Interviewer: What is the target, and where does the binder sit?

Designer: The target is D-ribose pyranase. The binder, a nanobody, is modelled against a helical stretch and the loop and strand that follow it. Every structure and outcome here is a computed prediction, with no laboratory measurement behind it.

Interviewer: The target sequence is: MKKSGILNKEICNLIGSMGHTDLLVISDSGLPIASDRYRIDVSIVGGKPGVFDVLDPVLEELEVEKVIFSEEMKTVSPKCLEETLKHLPEGIEVEFVPHVKFKELTNTQSKGVIRTGEQIPYSSIILVGGVTY

The starting nanobody is: QVQLVESGGGLVQAGGSLRLSCGASGTSSIPYLMGWYRQASGKQRELVASILRNGITIYADSVKGRFTISRDNAKNTVYLQMNSLKPEDTAVYYCKAFLKSRKSRGDYWGQGTQVTVSS

Computed backbone of the complex, before any changes:
């Protein structure tokens, strides 16, 4: 059995498939996800798991060069945004896009979407794959 | 020890302006995030504005367009320009810095400065 780290086989598969600049999305419970996306639904009930329950283990195993948030998060959920920024490693670039663009990136360019139970508005995050070399 | 020192608070008439400053000392690290929170009497502390090391800004909706946050990384200092002040802006304003360095990682808070906006 796996000794440590992420146990979910679909999340492990997604991380293992990530190349430079590929997009991995960790979504709140309400983010629309197109039927042709690789959807990994780990939600149980509202709030469980939260975004950080997924983000933290993913950042331990995935090299990430940039994260993308919805611009609306700045005004609707600024406290959640501040807290999320504290979870990011040093050197990660931060970008904001309008939520309509966030949904477009998710549904046309993402390698996969991990759906959580998170209910804080606009709390979804796009992780842009980096390189280890 | 990391210390944050605020200045610039005071009494001002509605429609007026104030500029808050906060310097971080006791560290060689540039704070990842600096910002301002405020707490009005009998209310919970709320975020006013934050600025990342790279200059990206975050504003509460209630102050967007009226307040401007900026920082000088060489001085480890954050500024809040508050224009078009309203009586509802009356609060104690707290400076915050978040450090990501291994030696000093965490939130650090100033002692607060009173801002009072009279009608």

Numbering each chain sequentially, without an antibody scheme, what touches what?

Designer: Target E82 receives hydrogen bonds from binder Y37 and S50, a salt bridge from K96 and packing from L33. Binder Y32, L52, I56 and I58 cover a nonpolar patch formed by target P78, L81, L85, V94 and F96. Binder R53 and D107 pair with target E90 and K86, respectively.

Interviewer: How does T57N affect recognition of the target?

Designer: Predicted recognition is essentially the same. Threonine and asparagine at this CDR2 position both only graze target K74, so little seems to be at stake. The starting design stays.

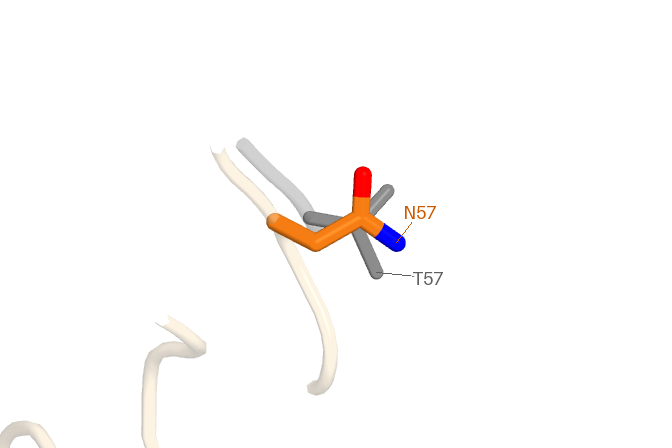
T57N, with the old side chain gray and the new one orange; target residues, blue in close-ups, are too distant to appear here. These views use one predicted model apiece and draw its polar contacts as dashes; a bond that most other predictions lack is treated as absent in the text.

Interviewer: Does L33I bind less well than the starting design?

Designer: No, it is predicted to bind about as well, and is not kept. Either isomer rests against target E82 from CDR1.

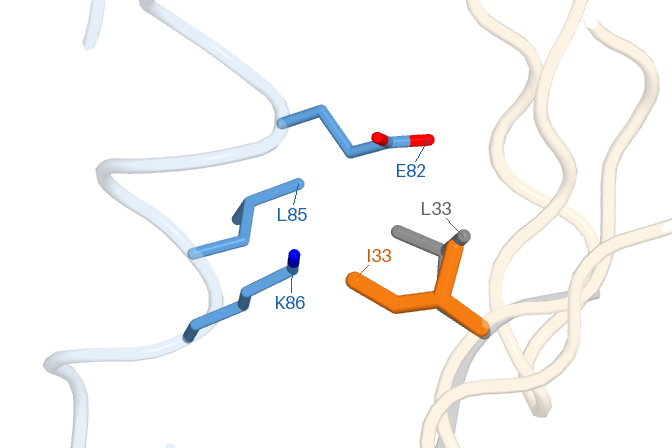
L33I beside target E82, L85 and K86.

Interviewer: Does L33P tend to improve or spoil binding?

Designer: It is predicted to spoil it badly. No reliable pose emerges, so the contact with target E82 cannot be followed. Proline restricts the backbone and lacks an amide hydrogen, which may distort CDR1.

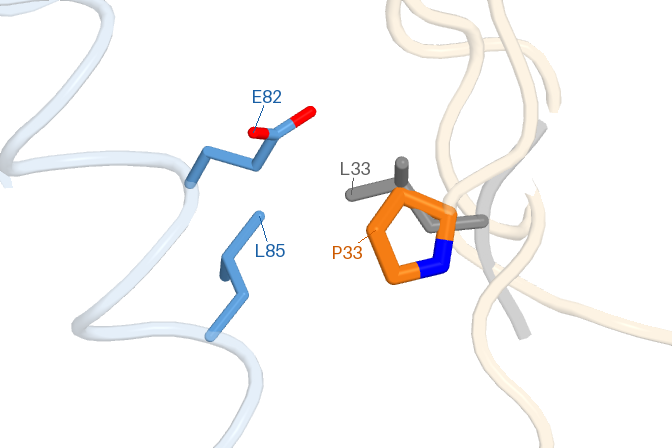
L33P beside target E82 and L85.

Interviewer: Is the R53K design a weaker or stronger partner?

Designer: Stronger, the prediction says, and it becomes the best design so far. Lysine keeps the CDR2 salt bridge to target E90, while binder Y32 gains a hydrogen bond to the backbone of target L85. The smaller charged group may let the neighbouring loops settle better.

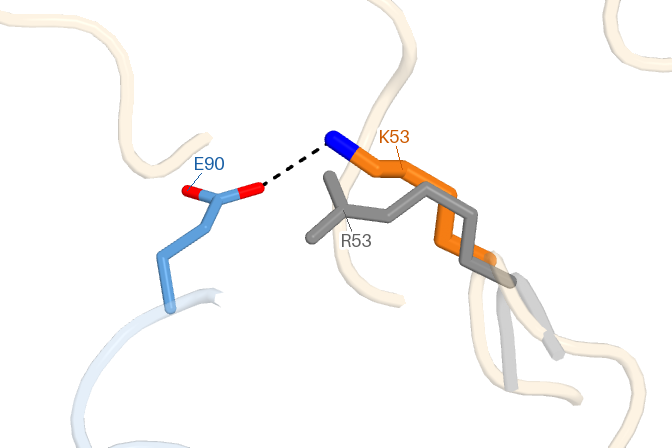
R53K beside target E90.

Interviewer: Might adding R105M make it bind more poorly?

Designer: No, similar binding is expected, so R53K alone goes forward. This CDR3 arginine now only brushes target K86, and methionine finds no lasting contact. Extra packing elsewhere, binder Y32 on target E90 and binder S50 and I58 on target E82, brings no clear benefit.

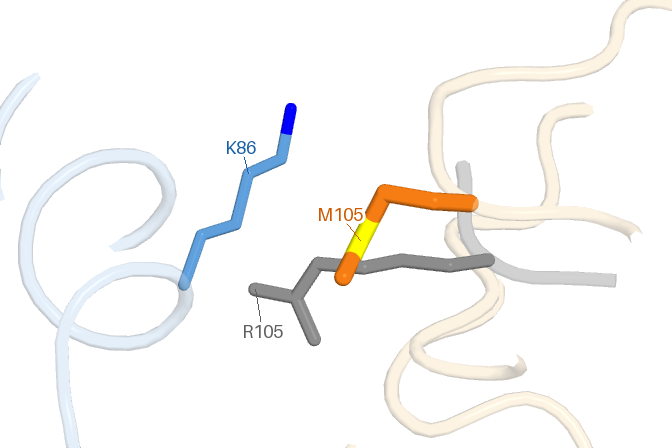
R105M beside target K86.

Interviewer: What does L33V/Y59K do to recognition?

Designer: Predicted recognition suffers. Valine still meets target E82, while CDR2 position 59 keeps glancing contacts with target K74 and T75 and loses that with P78. These small changes do not reveal which substitution is responsible.

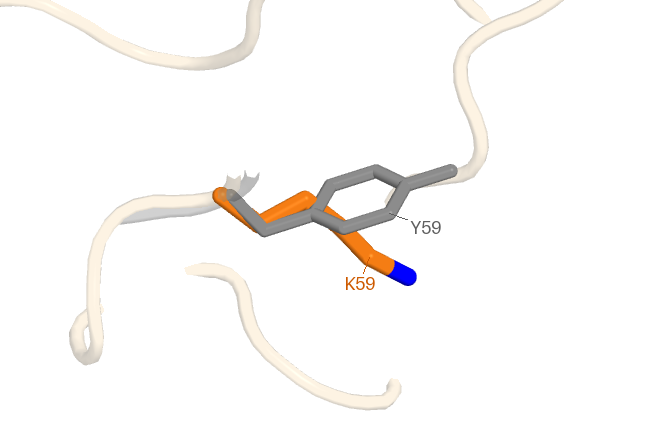
Y59K, with no target residue near enough to draw.

Interviewer: Does Y32W/L33Y bind less well than the best design so far?

Designer: Yes, less well in the prediction. Tryptophan lies against target E90, giving up tyrosine's packing and hydrogen bond with L85. Binder Y33 adds a hydrogen bond to target E82 and touches K86, but binder I58 and K64 lose target P78 and T75, respectively. Together, the larger rings may displace the nanobody.

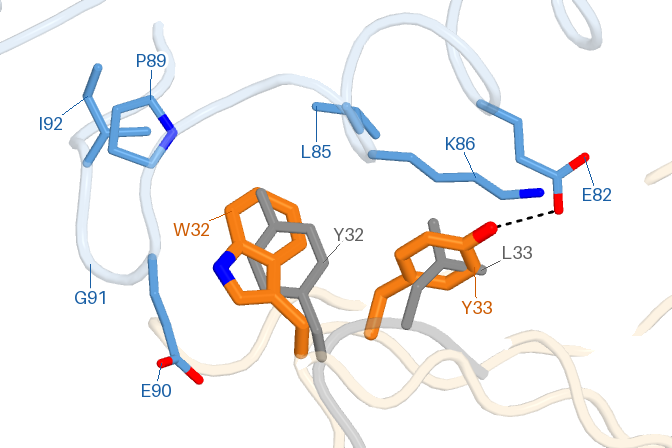
Y32W/L33Y among target residues including E82, L85, K86 and E90.

Interviewer: Would K100Y improve or spoil binding?

Designer: It is expected to spoil it. This CDR3 position still bonds to the backbone of target L88, but its packing moves from K86 to E90, and binder Y32 loses its bond to target L85. A slender lysine may fit this end of the helix better than a ring.

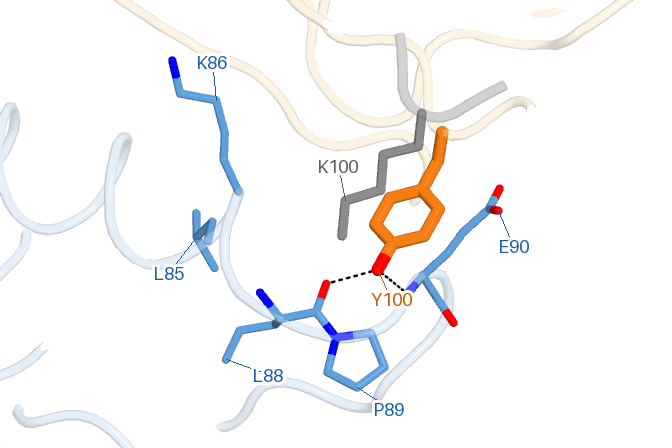
K100Y near target L85, K86, L88 and E90.

Interviewer: Does I56L/R105M make a weaker or stronger partner?

Designer: A stronger one, as modelled, and both substitutions are kept. In CDR2, leucine retains target F96 and trades V94 for L85. Binder M105 has no stable partner, and K64 loses target T75. The extra packing seen with R105M alone returns. Since that design was neutral, I56L appears to make the difference, at least alongside methionine, perhaps by covering target L85.

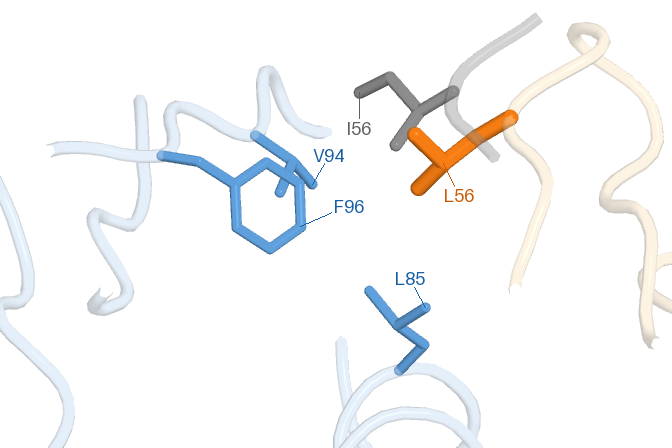
I56L beside target L85, V94 and F96.

Interviewer: Might L33S/I58T bind more poorly?

Designer: Yes, far poorer binding is expected. Binder L33 lay against target E82, and I58 spanned P78, L81, E82 and L85; now the nanobody cannot be placed with confidence. Small polar side chains probably sacrifice that packing, though their separate effects are unknown.

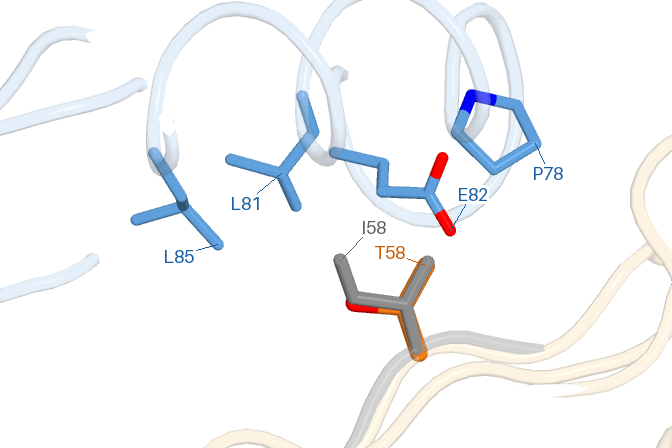
I58T, laid onto the earlier design's pose, with target P78, L81, E82 and L85.

Interviewer: Can you explain the effect of G106Y on recognition?

Designer: Predicted recognition improves, making this the best design so far. Neither glycine nor tyrosine holds a contact with the target, but neighbouring binder M105 now packs against target K86 and H87. Replacing a flexible glycine may steady CDR3 in a useful shape.

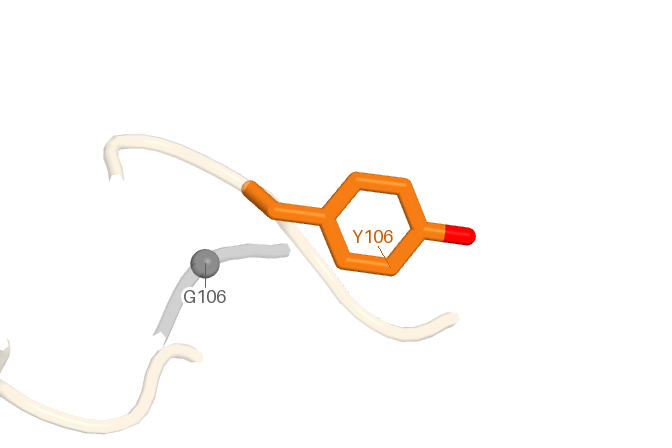
G106Y, with no target residue near enough to draw.

Interviewer: Does Y32K bind less well than that design?

Designer: Yes, far less well by prediction. Lysine bonds to the backbone of target L85, K86 and L88, and packs against K86 instead of E90. Meanwhile binder K100 loses its bonds to target K86 and L88, and binder M105 leaves K86. The new lysine may be competing with K100 for the same carbonyl oxygens.

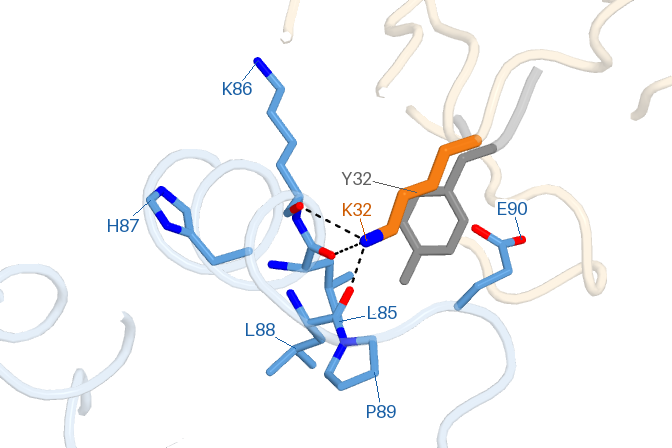
Y32K beside the target stretch from L85 to E90.

Interviewer: Does L33I/K100R tend to help or harm binding?

Designer: It is predicted to harm it. Isoleucine still touches target E82, and arginine bonds to the backbone of L88 but not K86. Binder Y32 loses its bond to target L85, I58 its packing there, and M105 its contact with target K86. This pair alone cannot assign the blame.

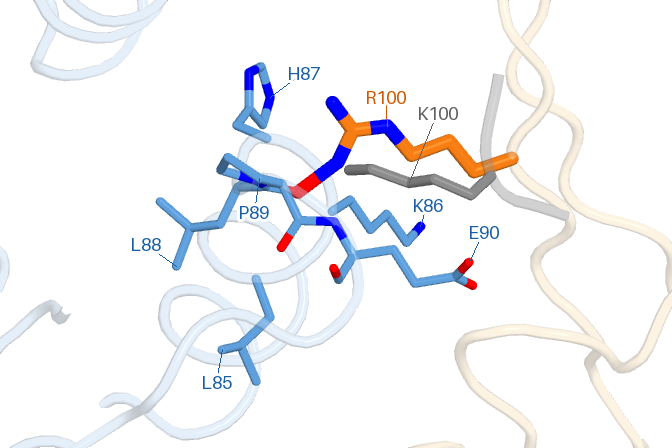
K100R in the L33I/K100R design, beside target L85 to E90.

Interviewer: Is the design with just K100R added weaker or stronger?

Designer: Weaker, as computed. Arginine keeps the backbone bonds to target K86 and L88 and even adds packing on E90, so the contacts do not explain the decline. Lysine's compact tip may simply fit better.

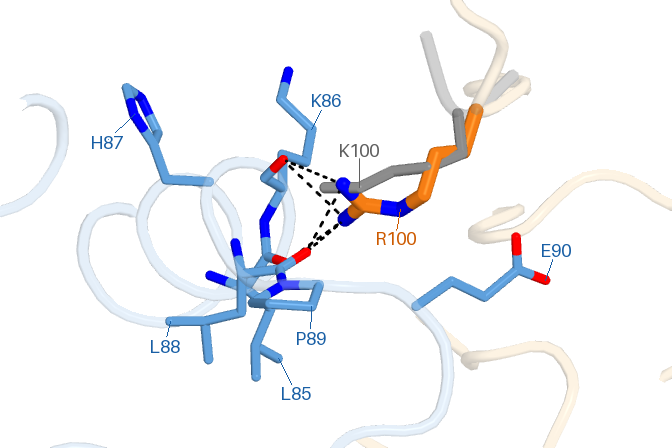
K100R alone, beside target L85 to E90.

Interviewer: Might adding just L33I now give poorer binding?

Designer: Yes, much poorer binding is expected. The contact with target E82 persists, and only binder M105's packing on target H87 disappears, which hardly explains so large a drop. The same substitution was neutral at the start, so its effect seems to depend on the surrounding sequence.

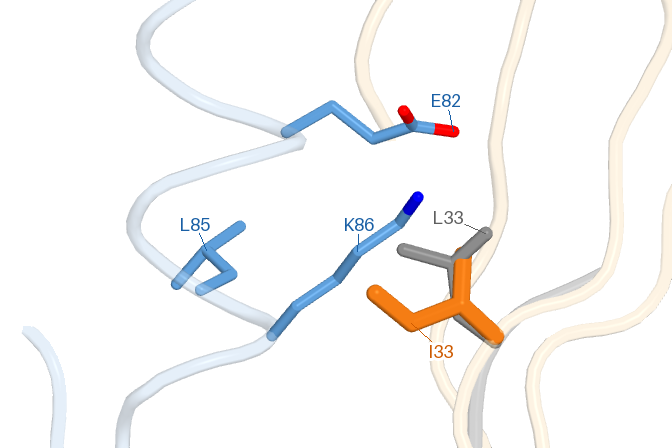
L33I beside target E82, L85 and K86.

Interviewer: How does I58M affect recognition?

Designer: Predicted recognition suffers greatly. Methionine keeps target L81 and L85 but loses P78 and E82. Binder Y32 gains packing on target L85, yet binder S50 loses its packing on E82, and M105 on K86 and H87. Branched isoleucine probably fills this surface better than a flexible, straight chain.

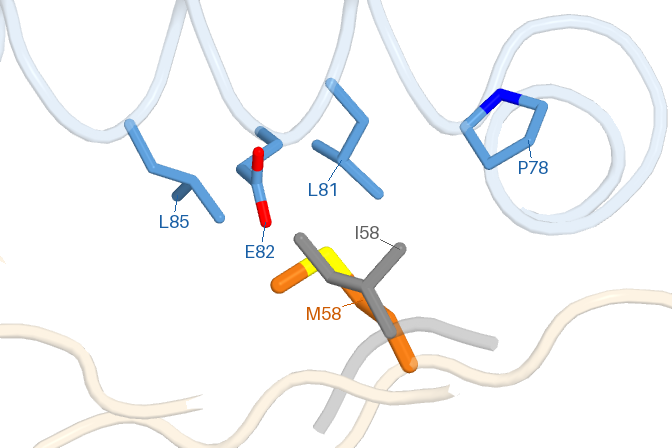
I58M beside target P78, L81, E82 and L85.

Interviewer: Which design is best overall?

Designer: R53K/I56L/R105M/G106Y, which is predicted to bind far better than the start and has a confidently modelled interface. Its sequence is: QVQLVESGGGLVQAGGSLRLSCGASGTSSIPYLMGWYRQASGKQRELVASILKNGLTIYADSVKGRFTISRDNAKNTVYLQMNSLKPEDTAVYYCKAFLKSRKSMYDYWGQGTQVTVSS

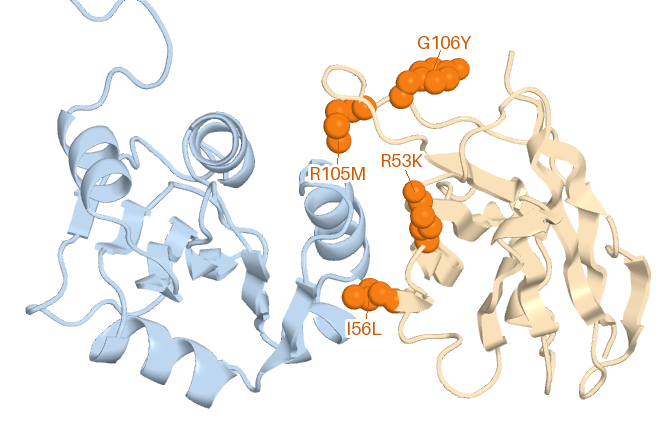
The final complex, with the target pale blue, the binder pale orange and the side chains of R53K/I56L/R105M/G106Y as orange spheres.

Interviewer: So what does this target want from a binder?

Designer: The predictions favor polar partners for target E82, supplied by binder Y37, S50 and K96, beside nonpolar packing on the helix from L33, L47, L52, L56 and I58. They favor binder K53 opposite target E90, and F98 and D107 at target K86. Binder Y32 and K100 donate hydrogen bonds to the target backbone where the helix ends, and M105 packs there once Y106 is beside it.

They disfavor proline at binder position 33, small polar residues together at 33 and 58, larger rings together at 32 and 33, and lysine at 32. Even conservative substitutions such as L33I, I58M and K100R are predicted to weaken the refined interface, so side-chain shape deserves as much care as charge or polarity.